Mutating a minibinder against receptor-type tyrosine-protein phosphatase beta

The target was a fibronectin type-III domain of human receptor-type tyrosine-protein phosphatase beta.

Target sequence: PASVSHLRGSNRNTTDSLWFNWSPASGDFDFYELILYNPNGTKKENWKDKDLTEWRFQGLVPGRKYVLWVVTHSGDLSNKVTAESRTA

Starting minibinder: SIVSEEDLDVDEDDPDYVKKMARLERKLSKLSDEELKELIKKMSAAQRMQIVNGLARHAKDKKIYERFLAMLPEKERKTGTFIVKKIANQ

In silico complex, binder last:
């Protein structure tokens, strides 16, 4: 499956949240897997409907860099893009 | 049904996530196969994957997610099987 495009993060002037948005992947796919990585290597995984184009992560530590993997899935096939953003 | 829509809202960003997954496991284990199939039909594909991932990580009874996987459409079952294998190798 194709990956999403225009993946971008923003703290929107907050210290504990990050907003990531994207344009939908072209072509056929089933859903997204969102994997947010902390600097210390821990992660949180959530599965989202294919219509989603934005997600807000809350409860984050101020002044830290986070990396989001947005993974498109179609059966056992997948593709990903990543972006990073920092809380204020 | 003993499983409400709120019970299916199991988000890893939720500070109560592990507790909610344990409660969901208990409730799912009480369902007949027919009840579980009916519940799965009402879930979105993403919600089914969220629950497979959560059960694979946190369930005390391995049989519950194997039952759940067996009831998924073939394409989703392939994704779910990959998730379970990935977690088992961690």
């Amino acid at each position: 499956p194709a990956s999403v495009s225009h993946l971008r993060g923003s703290n929107r002037n907050t210290t504990d949240s990050l907003w990531f948005n994207w344009s939908p992947a072209s072509g056929d796919f089933d859903f997204y897997e969102l994997i947010l990585y902390n600097p210390n290597g821990t992660k949180k995984e959530n599965w989202k409907d294919k219509d989603l184009t934005e997600w807000r992560f809350q409860g984050l530590v101020p002044g830290r860099k986070y990396v989001l993997w947005v993974v498109t899935h179609s059966g056992d096939l997948s593709n990903k893009v990543t972006a990073e953003s920092r809380t204020a | 049904s003993i499983v409400s829509e709120e019970d299916l809202d199991v988000d890893e960003d939720d500070p109560d996530y592990v507790k909610k997954m344990a409660r969901l496991e208990r409730k799912l284990s009480k369902l007949s196969d027919e009840e579980l199939k009916e519940l799965i039909k009402k879930m979105s594909a993403a919600q089914r994957m969220q629950i497979v991932n959560g059960l694979a990580r946190h369930a005390k009874d391995k049989k519950i997610y194997e039952r759940f996987l067996a009831m998924l459409p073939e394409k989703e079952r392939k994704t779910g099987t990959f998730i379970v294998k990935k977690i088992a190798n961690q």

Every structure and binding outcome here was computed rather than measured.

The first candidate was M49Y: predicted binding deteriorated sharply versus the starting design. Met49, in the binder's third helix, had rested against the target's Phe31 and Trp47. With tyrosine there, no reliable complex emerged, suggesting that a flexible methionine fitted these aromatics in a way a rigid ring could not.

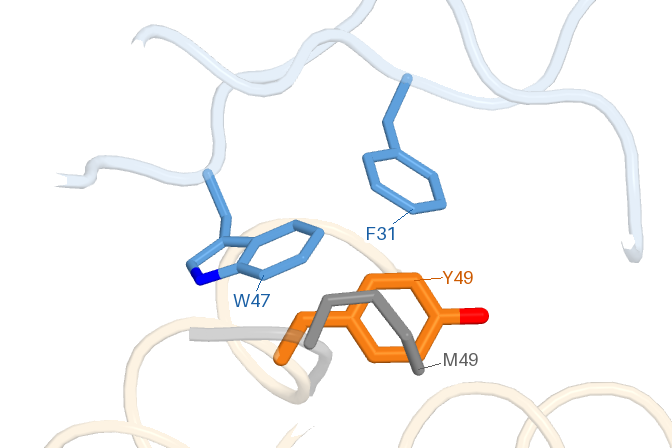
M49Y beside target Phe31 and Trp47, with the old side chain gray, the new one orange and target residues blue. In every panel, a dashed line is a polar contact in that particular model; the text follows the consensus of the predictions, so the two can differ.

When E12Y, K78Y and I83S were introduced together, predicted binding declined steeply. In the binder's loop, Tyr12 lost the hydrogen bond Glu12 had made to the backbone of target Glu45. In its fifth helix, Ser83 gave up isoleucine's packing against target Trp47, while position 78 still only grazed target Asp76. Either loss could have mattered, and new contacts elsewhere evidently did not compensate.

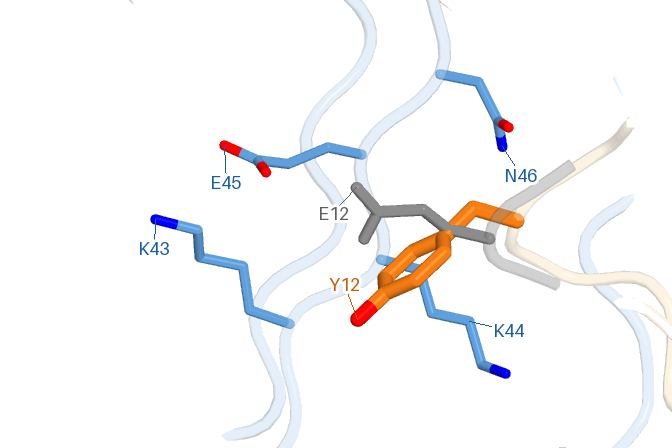
E12Y with target Lys43, Lys44, Glu45 and Asn46.

The V52I, L55I and T79Y variant's modelled grip was far looser than before, with no dependable placement on the target. Binder Val52 and Leu55 had made no lasting target contact, whereas Thr79 had touched target Phe31 and Trp47 and hydrogen bonded to the Gly75 backbone. Crowding by tyrosine seemed plausible, though the other mutations might have disturbed the binder's own packing.

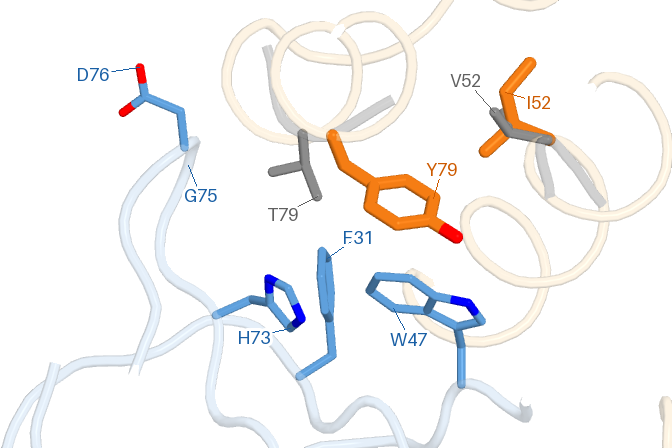
T79Y and V52I laid onto the earlier pose, near target Phe31, Trp47 and Gly75.

Carrying A46V, M49W and T79Q, the binder formed a much weaker predicted interaction and could not be placed with confidence. All three original residues had lain against target Trp47, and every replacement was larger. That pointed to limited room around the ring without singling out one mutation.

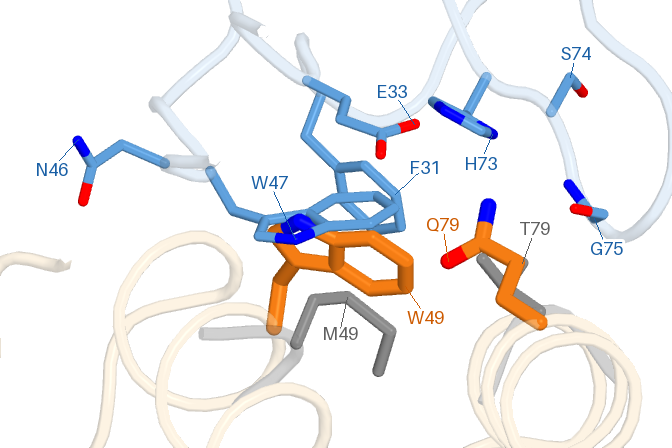
T79Q and M49W laid onto the earlier pose, near target Phe31, Glu33 and Trp47.

Next came E12W: computed binding deteriorated versus the working design, still the starting sequence. Glu12 had sat near the like charge of target Glu45. Tryptophan removed that pairing, kept hydrogen bonds to target Glu45 and Asn46, and spread onto Leu36, Lys44 and Phe57. These apparently favorable contacts did not explain the decline.

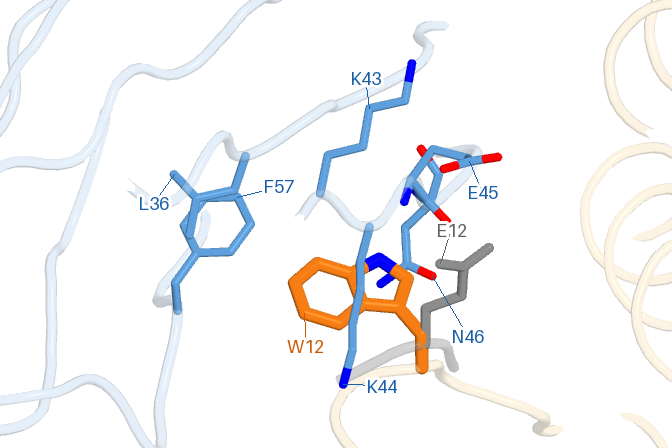
E12W among target Leu36, Lys44, Glu45, Asn46 and Phe57.

When E12D, A46L and K75Y went into the working design, predicted binding fell heavily, leaving no trustworthy complex. The mutations shortened the binder residue beside target Glu45, enlarged the one against target Trp47, Lys48 and Asp49, and removed the charge paired with target Asp30. Their effects could not be separated.

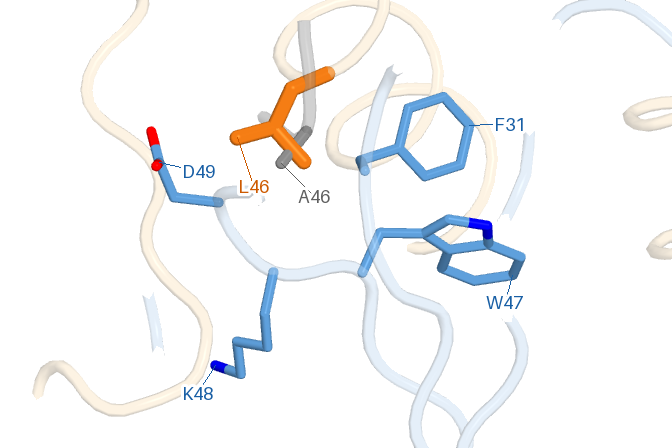
A46L with target Phe31, Trp47, Lys48 and Asp49.

The Q50M variant's predicted grip was much looser. Gln50, in the binder's third helix, had hydrogen bonded to target Asn46 and the Trp47 backbone. Methionine kept only the packing against Trp47, and binder Asp11 also lost its bond to Asn46. Since the two side chains are similar in size, this target strand probably needed the polar amide.

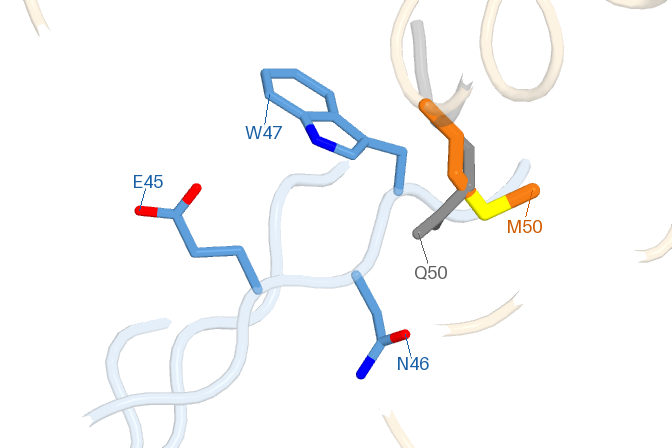
Q50M beside target Glu45, Asn46 and Trp47.

Carrying K75I, the binder was predicted to interact more weakly than the working design. Lys75, in its fifth helix, had formed a salt bridge with target Asp30 and a hydrogen bond with Ser74. Isoleucine could supply neither and merely brushed target Asp30 and Gly75, which likely accounted for the loss.

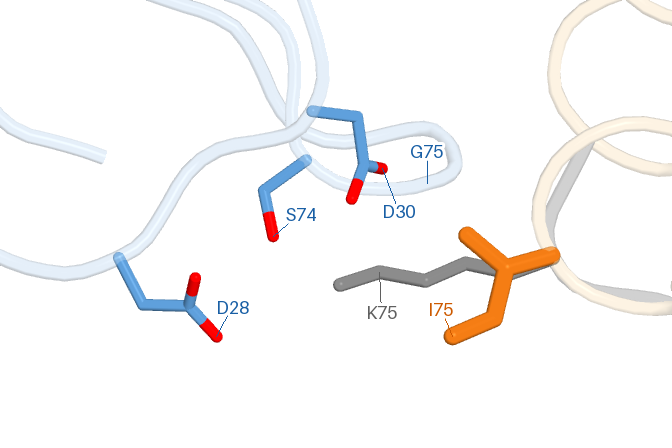
K75I near target Asp28, Asp30, Ser74 and Gly75.

Then came A46L alone: modelled binding deteriorated greatly. Leucine kept alanine's neighbors and also reached target Phe31, and the binder's C-terminal end gained contacts. However, binder Asp11 and Glu12 lost their hydrogen bonds to the target's Glu45 and Asn46 stretch. The extra bulk may have shifted the binder and pulled that loop off the strand.

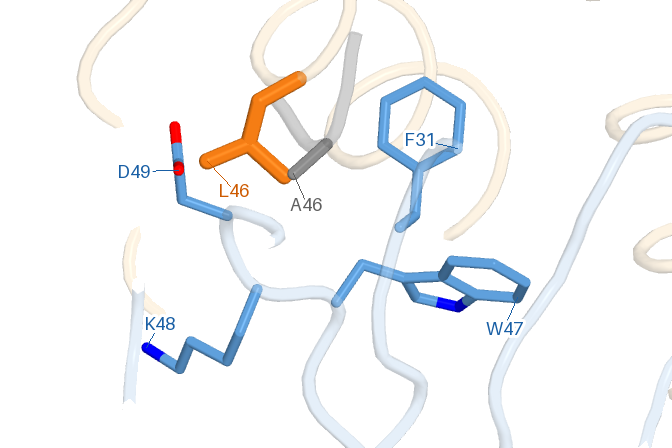
A46L beside target Phe31, Trp47, Lys48 and Asp49.

When D11N, N53H and E66K were introduced, predicted binding improved. Asn11 traded aspartate's bonds to target Asn46 and Lys48 for packing against Trp55. His53 hydrogen bonded to and leaned on target Glu45, which asparagine had hardly reached, while Lys66 made no persistent target contact. Binder Gln50 moved a hydrogen bond from target Asn46 to the Glu45 backbone, and binder Arg57 lost its salt bridge to Glu45. No single mutation could be credited, and all three were carried forward as the working design.

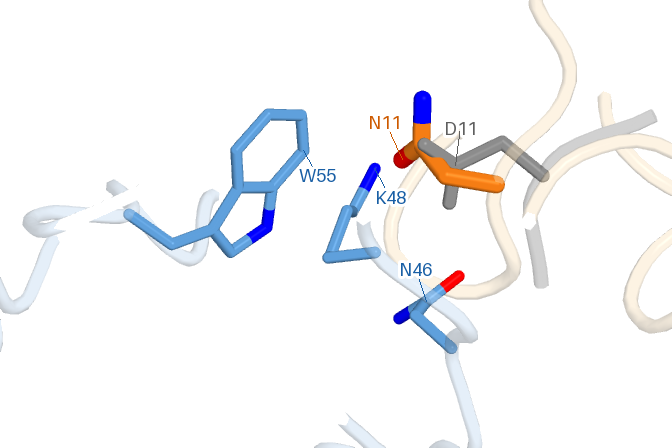
D11N with target Asn46, Lys48 and Trp55.

The A46G variant's computed grip was tighter than before. Alanine's packing against target Trp47, Lys48 and Asp49 disappeared, but the backbones of binder Gly46 and Ala45 now hydrogen bonded to Asp49. In the binder's loop, Asp13 gained a bond to target Asn46, and Pro15 met target Gln58. Removing the methyl group probably let the start of the helix settle closer, consistent with leucine's poor showing. Gly46 joined the working design.

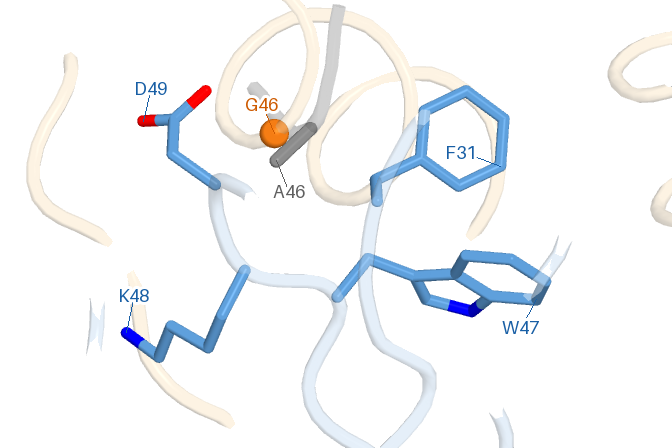
A46G beside target Phe31, Trp47, Lys48 and Asp49.

Carrying Q50N, the binder formed a weaker predicted interaction than this new working design. Gln50 had bonded to the backbone of both target Glu45 and Trp47, whereas asparagine kept only the bond to Trp47. Binder His53 also lost its hydrogen bond to Glu45. The amide apparently needed glutamine's full reach.

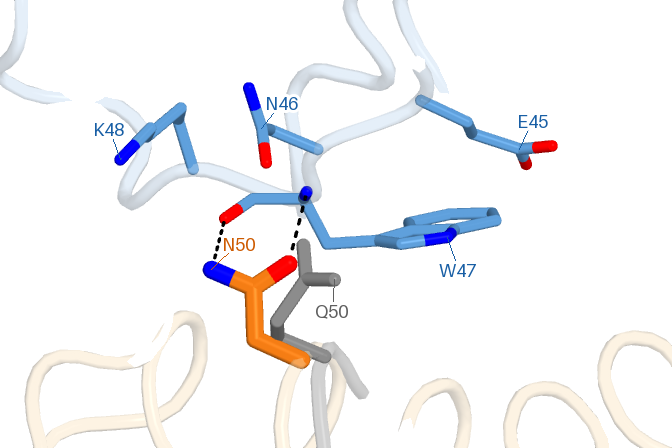
Q50N along target Glu45, Asn46, Trp47 and Lys48.

Q50Y followed: predicted binding deteriorated severely, and no credible bound arrangement was found. A bulky phenol presumably could neither fit against target Asn46 nor reproduce glutamine's bonds to the backbone on either side.

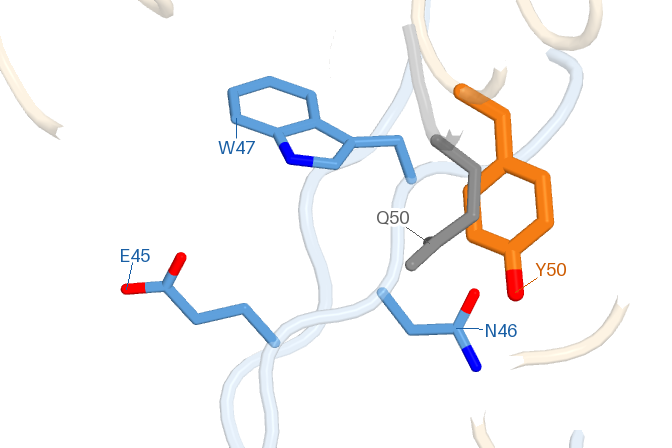
Q50Y with target Glu45, Asn46 and Trp47.

When H53R was introduced into the working design, modelled binding improved. Histidine had hydrogen bonded to target Glu45 and touched Trp47, while arginine lay against Glu45 and formed a salt bridge with it. Binder Gln50 also switched from the Glu45 backbone back to target Asn46. A long, positively charged side chain seemed well suited to this acidic spot, and Arg53 was kept.

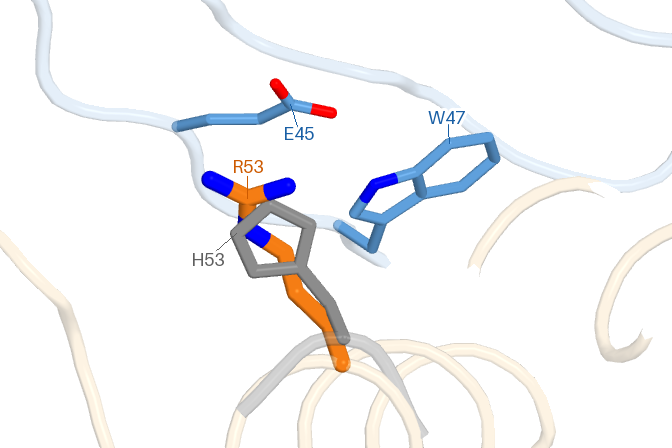
H53R beside target Glu45 and Trp47.

The E12R, S44E and Q50D variant's predicted grip was far looser, with no reliable structure to inspect. Binder Ser44 had hydrogen bonded to target Asp49, so glutamate there risked repulsion. Asp50 lacked glutamine's reach and hydrogen bond donor, and Arg12 reversed a charge beside target Lys44 and Glu45. Any of these could have contributed.

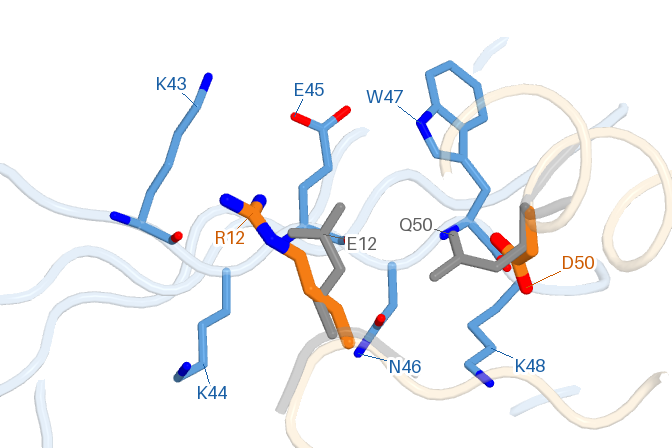
E12R and Q50D laid onto the earlier pose, along target Lys43 through Lys48.

Carrying A45L, the binder was expected to interact much more weakly than the working design, and its position on the target became uncertain. Ala45 had nestled against target Phe31 while its backbone bonded to Asp49. Leucine was probably too large for such a close approach.

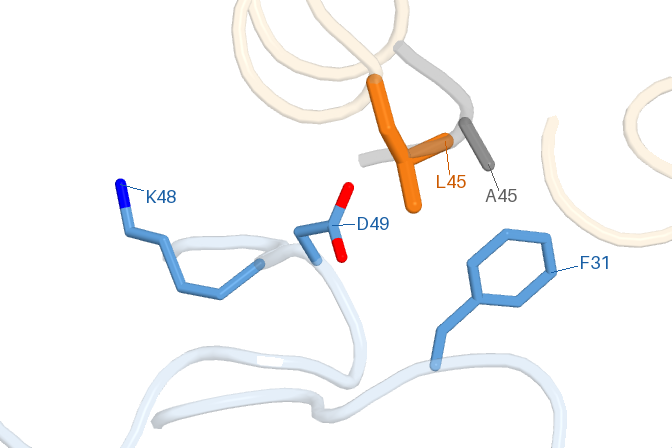
A45L near target Phe31, Lys48 and Asp49.

With R53K, predicted binding held roughly steady versus the working design. Lysine lost the salt bridge to target Glu45 but bonded to that residue's backbone and lay against both Glu45 and Trp47. The exchange appeared about even, so the salt bridge itself did not seem essential. Arg53 stayed.

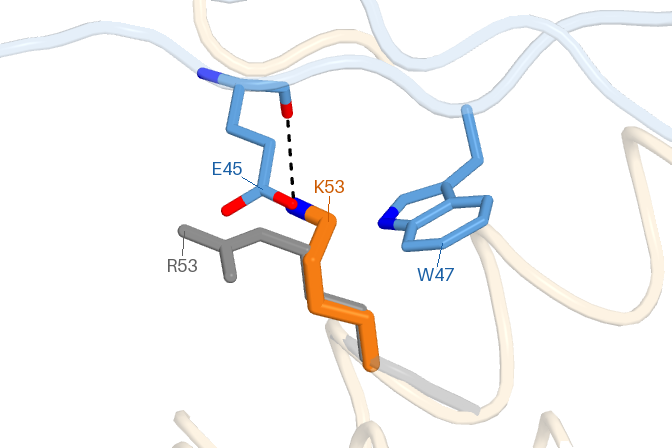
R53K beside target Glu45 and Trp47.

When S44H was introduced, computed binding was about unchanged. Histidine rested against target Asp49 in place of serine's hydrogen bond, and the backbone bond from binder Ala45 to Asp49 was lost. The new packing may have offset those losses. The working design kept Ser44.

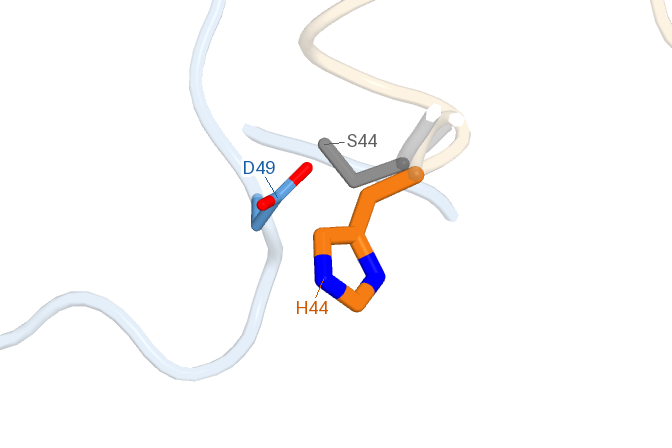
S44H beside target Asp49.

The best design overall carried D11N, A46G, N53R (by way of histidine) and E66K. It was predicted to bind far better than the start, with a confidently modelled interface.

Final sequence: SIVSEEDLDVNEDDPDYVKKMARLERKLSKLSDEELKELIKKMSAGQRMQIVRGLARHAKDKKIYKRFLAMLPEKERKTGTFIVKKIANQ

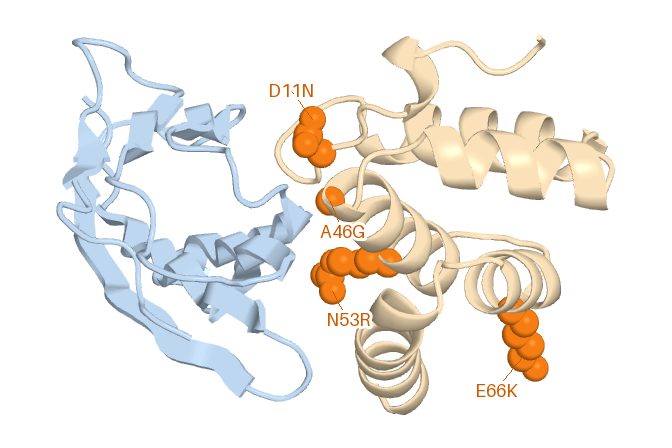
The final complex, with the target pale blue, the binder pale orange and side chains that differ from the start as orange spheres.

Taken together, the predictions favored a binder that approached closely and offered polar partners along the target's Glu45 to Asp49 stretch. On the binder's third helix, that meant a small Ala45 and Gly46 with their backbones bonded to target Asp49, glutamine at 50 to reach target Asn46 and the Trp47 backbone, and arginine or lysine at 53 facing target Glu45. The binder's loop, through Asn11, Glu12, Asp13 and Pro15, extended the interface across target Lys44, Asn46, Trp55 and Gln58.

Over target Phe31 and Trp47, the favored design kept the modestly sized Met49, Thr79 and Ile83, although the last two were only ever mutated alongside other positions. Lysine was preferred to isoleucine at binder position 75 in the starting design, though its salt bridge to target Asp30 was absent from the final interface. The predictions argued against bulk at binder positions 45 and 46, aromatic rings at 12 and 49, and every replacement tried for Gln50. Around this target's aromatics, they rewarded a close fit over a larger hydrophobic side chain.